A tryptophan, the only one in the target's sequence, sits at one edge of a site made of helices and a short connecting loop. The target is an ArsR/SmtB family transcription factor from Minwuia, possibly one domain of it, and the binder is an antibody Fv. Every structure and binding effect described here is predicted by computation, not measured.

Target: MTAAEAFAALGHESRLAILQFLVECGPEGADASTMSAELSIPWTTLSHHLDHLKRTGLVRAAREGRRLVHTAEFAAVQRLSTFLLRNCCSRQTQTPSQRSEDHGPTPARAHRR

Starting Fv: VH: QVQLVQSGAEVKKPGSSVKVSCKASGGIFIFSNISWVRQAPGQGLEWMGSIALRIGNTNYAQKFQGRVTITADESTSTAYMELSSLRSEDTAVYYCARNRFGRFDHWGQGTLVTVSS VL: DIQMTQSPSSVSASVGDRVTITCRASQGGEYVFNWYQQKPGKAPKLLIYAADKLQSGVPSRFSGSGSGTDFTLTISSLQPEDFATYYCQQAGYIVTFGQGTKVEIK

In silico complex, binder last:
């Protein structure tokens, strides 16, 4: 899975909401019935979104007894965050002097105008 | 602690509309699923619909499709249920409830709506 | 849509009795199955979720069982505070309740 493919999968309101919900659930995750009920997504539509998210590696499923439980792959989510922030502020580290505007000396985030 | 506080009782004429509010406190409102359930005198519980704020979906029971509108105001943490074209059989107590993980774990106190000529 | 049929519609019982309430869904599906208790003039209270899991603060004399389309709520030894109406629920994309079972003192 490329970073572009992973971000494309999250460029859908339902898939973003599903991943966000599963992140909230943590290691316990949730089955499809729970997600369909709380997110108000029809089961067939939800199943397609879950299959998409699983193909990208953002979500995994495991059998717990009779239930298929989905969890967010935190490491995969973390790798996307790391990908976006790679080499943050390297233009500023090319000079000996500090800059002062909406992007600080500690790498945290970029400002935009 | 999650609390759901509903607006007060209303008396309505047939053909009019009613809008019941449900103010949520505790928890994160924008991640909420707020469902509406009514109960006519001496009758059972009847689900009307829900709003799933995390995704922005509304969903209605077929019986109420076209007459019910569920909305929310994020700035006031308040959900609303509006029922139009009221009839005498719409006389009921209207509840809001929070749906978490597929179960209604917190309920408002109920709002009596009486429809009479 | 899934219809939920409870049986019986009412039960007359004495304190200490075992009470069993059944609920049948008209079809299987992707839903969470729950039980609620309601006393007159009060909002419903969640008792059992996901068929067999006891909600926090609910006494252990309440239990649930079942899967697929057939579900059971059991009160192992009825107490005075258990005289109420009980509702089953399936919660999925669509939510439906059973018609209720009233448990009354004999």
């Amino acid at each position: 899975m490329t970073a572009a493919e992973a971000f494309a999968a999250l460029g859908h309101e339902s898939r973003l909401a599903i991943l966000q919900f599963l992140v909230e659930c943590g290691p316990e995750g949730a089955d499809a019935s729970t997600m369909s009920a709380e997110l108000s997504i029809p089961w067939t539509t939800l199943s397609h979104h879950l299959d998409h998210l699983k193909r990208t590696g953002l979500v995994r499923a495991a059998r717990e007894g009779r239930r298929l439980v989905h969890t967010a792959e935190f490491a995969a989510v973390q790798r996307l965050s790391t990908f976006l922030l790679r080499n943050c502020c390297s233009r500023q580290t090319q000079t000996p002097s500090q800059r002062s505007e909406d992007h600080g000396p500690t790498p945290a985030r970029a400002h935009r105008r | 602690q999650v609390q759901l506080v509903q607006s007060g009782a209303e008396v309505k004429k047939p053909g009019s509309s009613v809008k019941v509010s449900c103010k949520a406190s505790g928890g994160i409102f924008i991640f909420s699923n707020i469902s509406w359930v009514r109960q006519a005198p001496g009758q059972g519980l009847e689900w009307m619909g829900s709003i799933a704020l995390r995704i922005g979906n509304t969903n209605y029971a077929q019986k109420f499709q076209g007459r019910v509108t569920i909305t929310a105001d994020e700035s006031t943490s308040t959900a609303y249920m509006e029922l139009s074209s009221l009839r005498s059989e719409d006389t009921a107590v209207y509840y809001c409830a929070r749906n978490r993980f597929g179960r209604f774990d917190h309920w408002g106190q109920g709002t009596l709506v009486t429809v009479s000529s | 849509d899934i219809q939920m049929t409870q049986s019986p519609s009412s039960v007359s019982a004495s304190v200490g009795d075992r009470v069993t309430i059944t609920c049948r869904a008209s079809q299987g599906g992707e839903y969470v199955f729950n039980w609620y208790q309601q006393k007159p003039g009060k909002a419903p209270k969640l008792l059992i979720y996901a068929a067999d899991k006891l909600q926090s603060g609910v006494p252990s004399r309440f239990s649930g069982s079942g899967s697929g389309t057939d579900f059971t709520l059991t009160i192992s030894s009825l107490q005075p505070e258990d005289f109420a109406t009980y509702y089953c629920q399936q919660a999925g994309y669509i939510v439906t309740f059973g018609q209720g079972t009233k448990v009354e003192i004999k």

Numbering is sequential along each chain. The target's W43 follows the S40, I41 and P42 loop, which leaves a helix carrying S33, T34, A37, E38 and L39. Another helix supplies A17, Q20, F21 and E24. Each step is compared with the reference, the best design so far.

The first step combines heavy-chain F31I and N99L. The phenylalanine rests against target Q20, and the asparagine hydrogen-bonds to the backbone of A37. The calculation favors the pair, which becomes the reference. I31 only grazes target E24, L99 packs against A37, and heavy-chain R100 loses its salt bridges. Leucine may suit the alanine's nonpolar surface, but the two replacements cannot be credited separately.

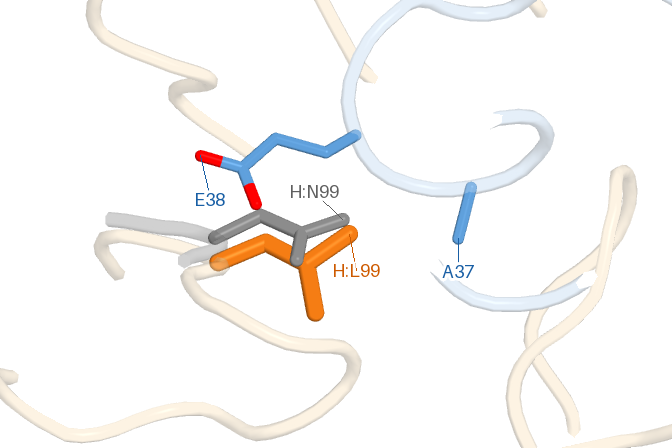
Heavy-chain N99L beside target A37 and E38, with the old side chain gray, the new one orange and the target blue. Throughout, dashed lines are the polar contacts of just the one model drawn; a bond that most other predictions lack is treated as absent in the text.

Light-chain Y93T replaces a CDR-L3 tyrosine lying across target S40, I41 and P42. It is predicted to diminish binding and is dropped. Threonine reaches the same three residues, so the likely cost is the broad surface an aromatic ring lays over this loop.

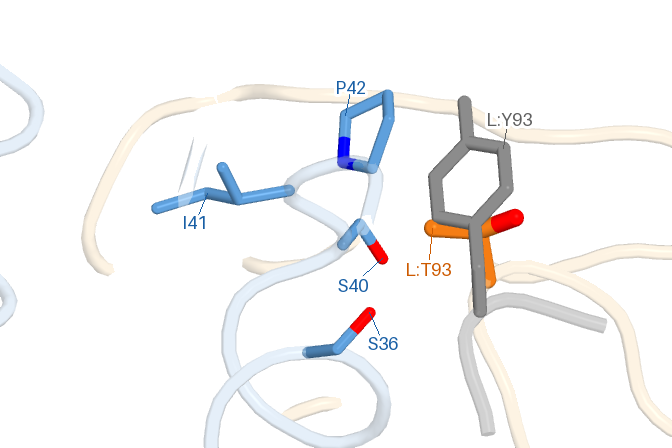
Light-chain Y93T with target S36, S40, I41 and P42.

Light-chain E30R reverses the charge of a CDR-L1 residue that leans on target W43. Predicted binding gets a boost, and the arginine joins the reference. It still meets W43, while light-chain Y31 and V32 gain contacts with target S33. Arginine probably makes a better neighbor for an electron-rich indole than glutamate does.

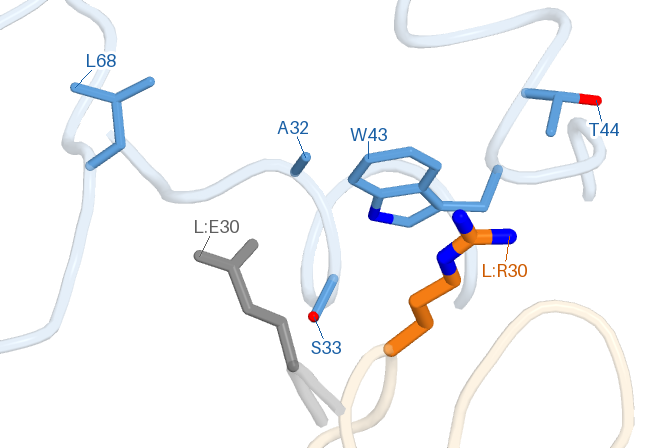
Light-chain E30R near target S33, W43 and T44.

Heavy-chain A52S adds a hydroxyl to a CDR-H2 alanine in contact with target L39. The calculation is indifferent, so alanine stays. Serine keeps L39 and hydrogen-bonds to the backbone of E38, perhaps just repaying the cost of taking its hydroxyl out of water.

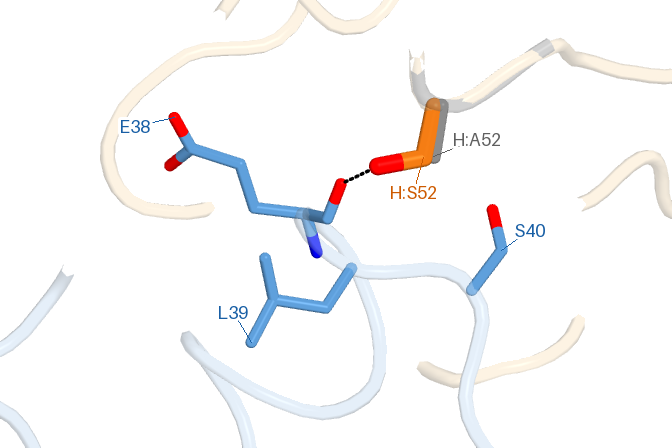
Heavy-chain A52S with target E38, L39 and S40.

Heavy-chain L99A shortens the CDR-H3 leucine that covers target A37. This is disfavored by the calculation, and leucine is kept. Alanine loses A37 and only brushes E38, suggesting that the position needs enough nonpolar length to reach the helix.

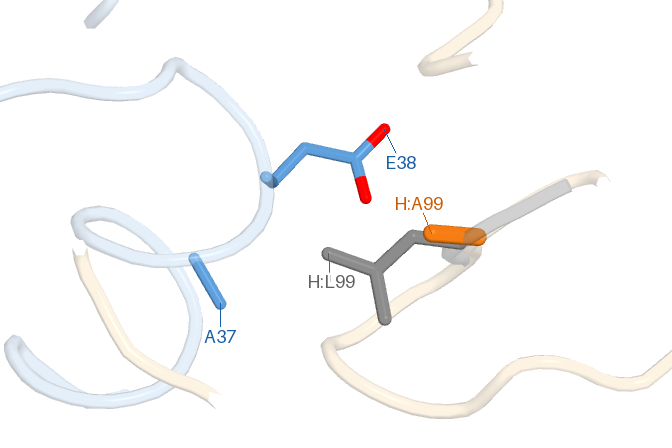
Heavy-chain L99A opposite target A37 and E38.

Next come heavy-chain S32Y and light-chain A91L. The serine has no lasting target contact, and the alanine just skims S33 and A37. Together they are predicted to boost binding, and both enter the reference. L91 now presses on A37, heavy-chain R100 bridges to target E24 and E38, and Y32 makes no stable contact. Fuller burial of A37 is a plausible reason, though an indirect effect of the tyrosine is also possible.

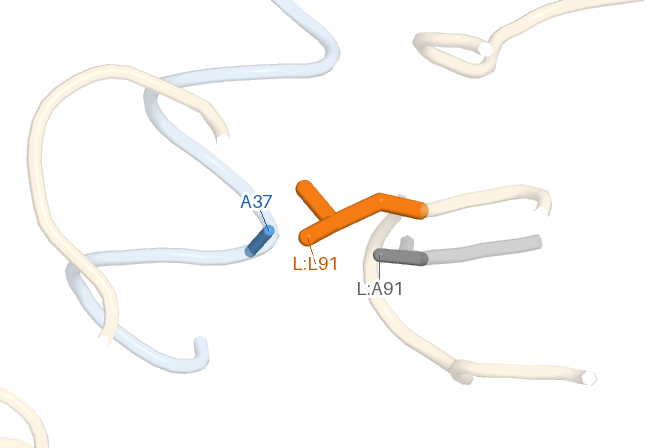
Light-chain A91L beside target A37.

Heavy-chain N57T and T58P alter neighbors in CDR-H2. N57 hydrogen-bonds to the backbone of target L39 and S40, whereas T58 does not engage the target. The calculation strongly disfavors the pair, and it is discarded. Neither new residue holds a contact, and heavy-chain R100 loses both salt bridges. Either replacement could be responsible on this evidence.

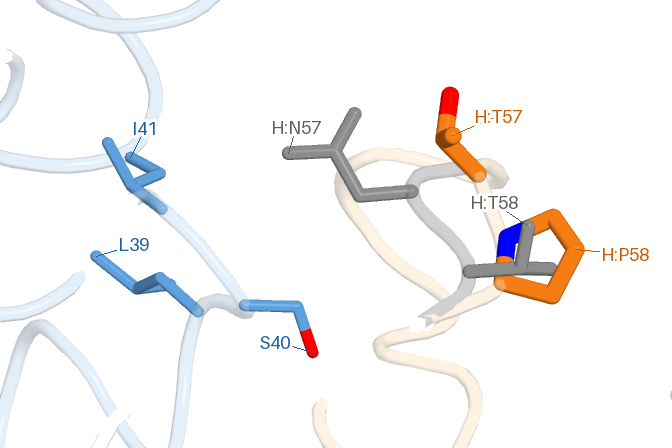
Heavy-chain N57T and T58P with target L39, S40 and I41.

Heavy-chain N57T is then paired with A52S, changing two residues that meet target L39. Predicted binding is essentially unchanged, and the reference stands. S52 again bonds to the E38 backbone, while T57 keeps the L39 hydrogen bond but gives up S40. Threonine seems tolerable here, which casts suspicion on the proline in the previous step.

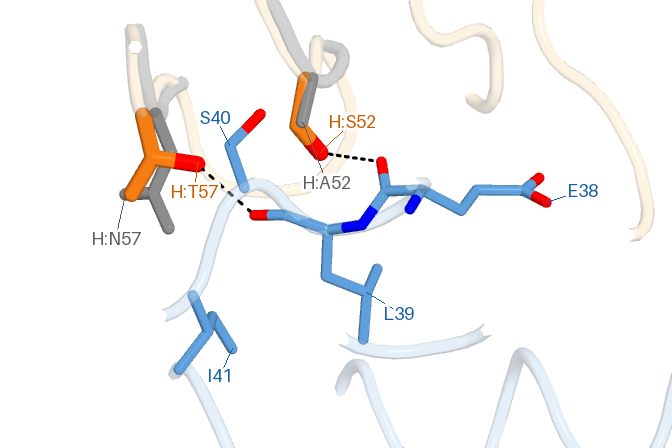
Heavy-chain A52S and N57T with target E38, L39, S40 and I41.

Heavy-chain T58P alone changes only the threonine that has no target partner. It is predicted to diminish binding sharply and is not kept. Proline makes no contact either, but neighboring N57 loses both backbone hydrogen bonds. With its constrained ring and missing amide hydrogen, proline probably distorts the strand that positions N57.

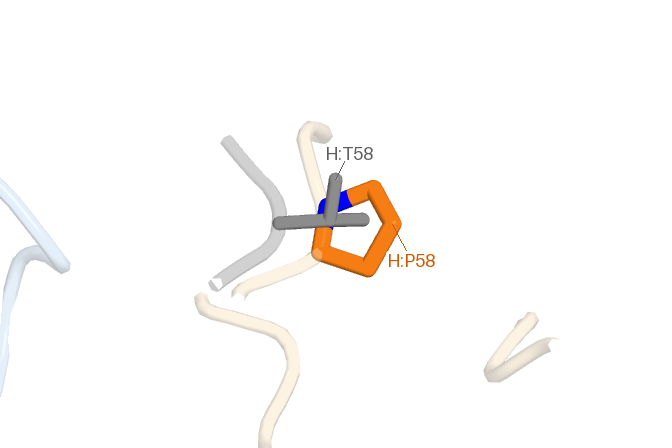
Heavy-chain T58P, with no target residue near enough to draw.

Heavy-chain N33A accompanies T58P in the following step. In CDR-H1, N33 hydrogen-bonds to the backbone of target A37 and E38, while T58 stands clear. The combination is heavily disfavored by the calculation and set aside. No reliable bound arrangement emerges, so contacts cannot be read, and the proline's own penalty obscures the alanine's share.

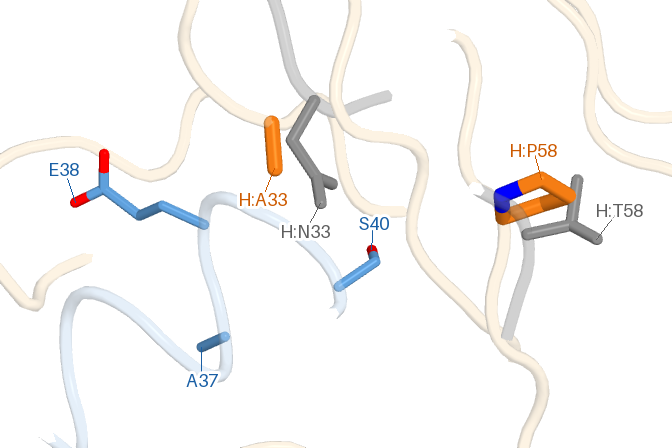
Heavy-chain N33A and T58P with target A37, E38 and S40.

Heavy-chain I28T and N33A change an isoleucine with no settled contact and that same backbone-binding asparagine. Predicted binding diminishes, so neither is retained. T28 stays clear of the target. A33 touches E38 but cannot supply the hydrogen bonds, and heavy-chain S50 loses its bond to target S40. The missing amide is the likelier cause, although this step does not isolate it.

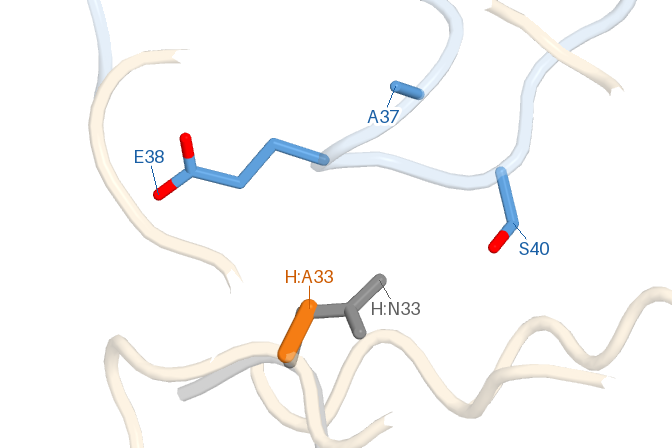
Heavy-chain N33A with target A37, E38 and S40.

In CDR-H3, heavy-chain R100T and G102K replace the arginine bridging target E24 and E38 and a glycine that scarcely reaches T34 and E38. The calculation disfavors them by a wide margin, leaving the reference intact. T100 hardly meets E38. K102 forms a salt bridge with target D31 but also approaches positively charged R67, and heavy-chain F101 loses target F21 and C25. Lost charge pairing, repulsion and a disturbed loop could all contribute.

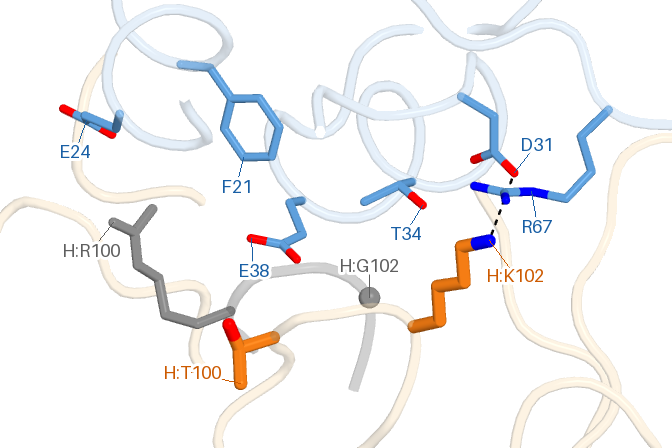
Heavy-chain R100T and G102K with target F21, E24, D31, T34, E38 and R67.

Light-chain F33L exchanges a CDR-L1 phenylalanine that has no persistent target contact. The result is neutral in the calculation, and phenylalanine remains. Leucine does not engage the target either, so either hydrophobic side chain apparently serves.

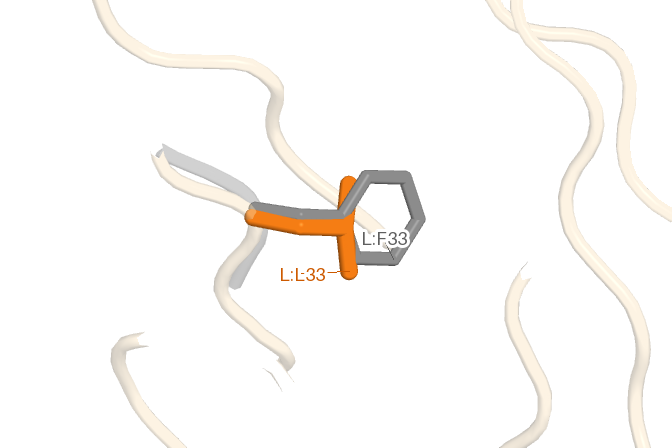
Light-chain F33L, with no target residue within drawing range.

Heavy-chain A52S returns by itself on the current reference, where the alanine still lies against target L39. Predicted binding holds level, and the serine is not adopted. The added hydrogen bond to the E38 backbone reappears, again without evident benefit.

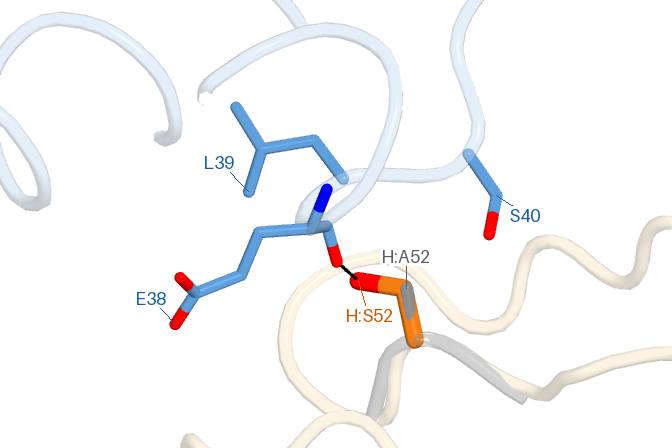
Heavy-chain A52S beside target E38, L39 and S40.

Heavy-chain N33A and N57T replace the two asparagines that bond to the target backbone from A37 through S40. This is predicted to diminish binding greatly and is rejected. A33 merely touches E38, T57 bonds only to L39, and heavy-chain S50 lets go of S40. N57T may be tolerable only while N33 anchors the same stretch.

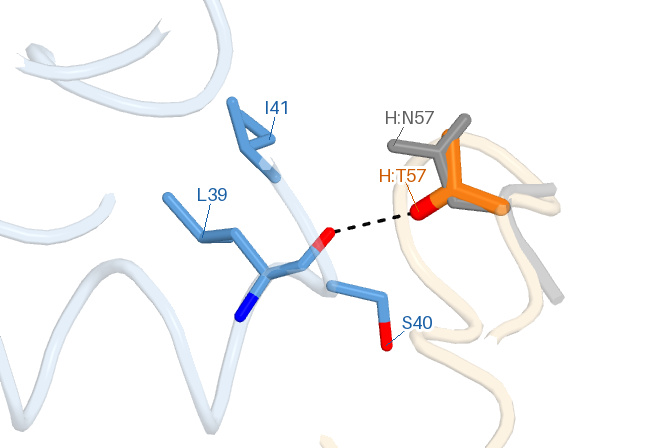
Heavy-chain N57T with target L39, S40 and I41.

Heavy-chain A52S and T58P combine changes at the alanine on target L39 and the noncontacting threonine. The calculation strongly disfavors this design, and the reference holds. S52 makes its usual bond to E38, but heavy-chain S50 and N57 each lose a hydrogen bond. Since serine alone is neutral, the proline is the probable cause.

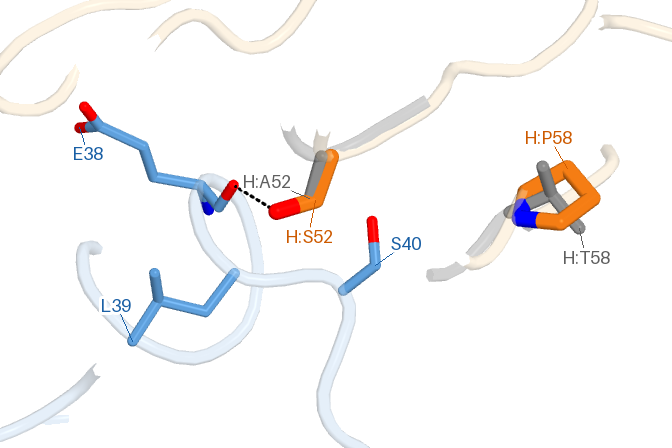
Heavy-chain A52S and T58P with target E38, L39 and S40.

Heavy-chain I31H replaces an isoleucine in glancing contact with target E24 and E38. Binding is predicted to diminish steeply, so isoleucine stays. Histidine packs against E24 and hydrogen-bonds to it, with no losses elsewhere, so the contacts do not explain the result.

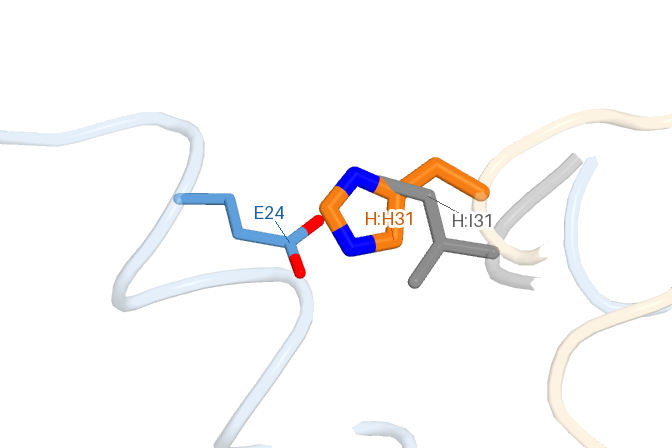
Heavy-chain I31H beside target E24.

The best design carries heavy-chain F31I, S32Y and N99L with light-chain E30R and A91L. The calculation favors it greatly over the start and models its interface with confidence.

Final Fv: VH: QVQLVQSGAEVKKPGSSVKVSCKASGGIFIIYNISWVRQAPGQGLEWMGSIALRIGNTNYAQKFQGRVTITADESTSTAYMELSSLRSEDTAVYYCARLRFGRFDHWGQGTLVTVSS VL: DIQMTQSPSSVSASVGDRVTITCRASQGGRYVFNWYQQKPGKAPKLLIYAADKLQSGVPSRFSGSGSGTDFTLTISSLQPEDFATYYCQQLGYIVTFGQGTKVEIK

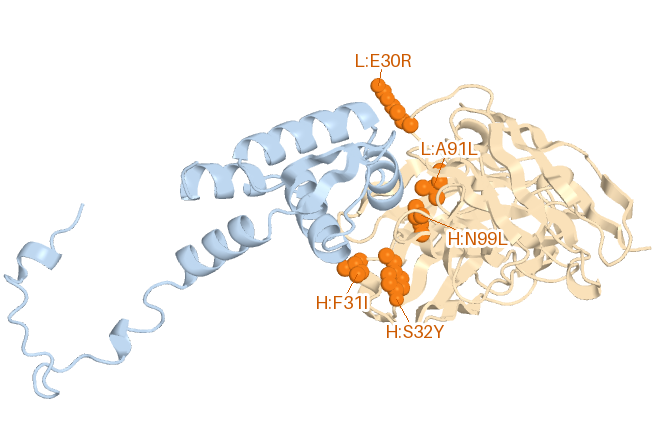
The final complex, with the target pale blue, the binder pale orange and the side chains that differ from the start as orange spheres.

The predictions favor a binder that grips the target backbone from A37 to S40 with short polar side chains, here heavy-chain N33 and N57, with heavy-chain S50 also bonding to S40. They favor nonpolar cover over A37, supplied by heavy-chain L99 and light-chain L91, an aromatic ring across the S40 to P42 loop at light-chain 93, and arginine over glutamate against W43 at light-chain 30. In the best model, heavy-chain R54 and R100 pair with target E24, the latter also with E38, while heavy-chain I55 and F101 cover nonpolar surface around target I41 and F21, respectively. Of these four, only R100 is varied, and never alone.

The predictions argue against proline at heavy-chain 58, histidine at heavy-chain 31, smaller side chains at heavy-chain 99 or light-chain 93, replacing both backbone-binding asparagines, and combining heavy-chain R100T with G102K. An extra hydrogen bond is no assurance of better predicted binding, and a residue that never contacts the target can still matter greatly.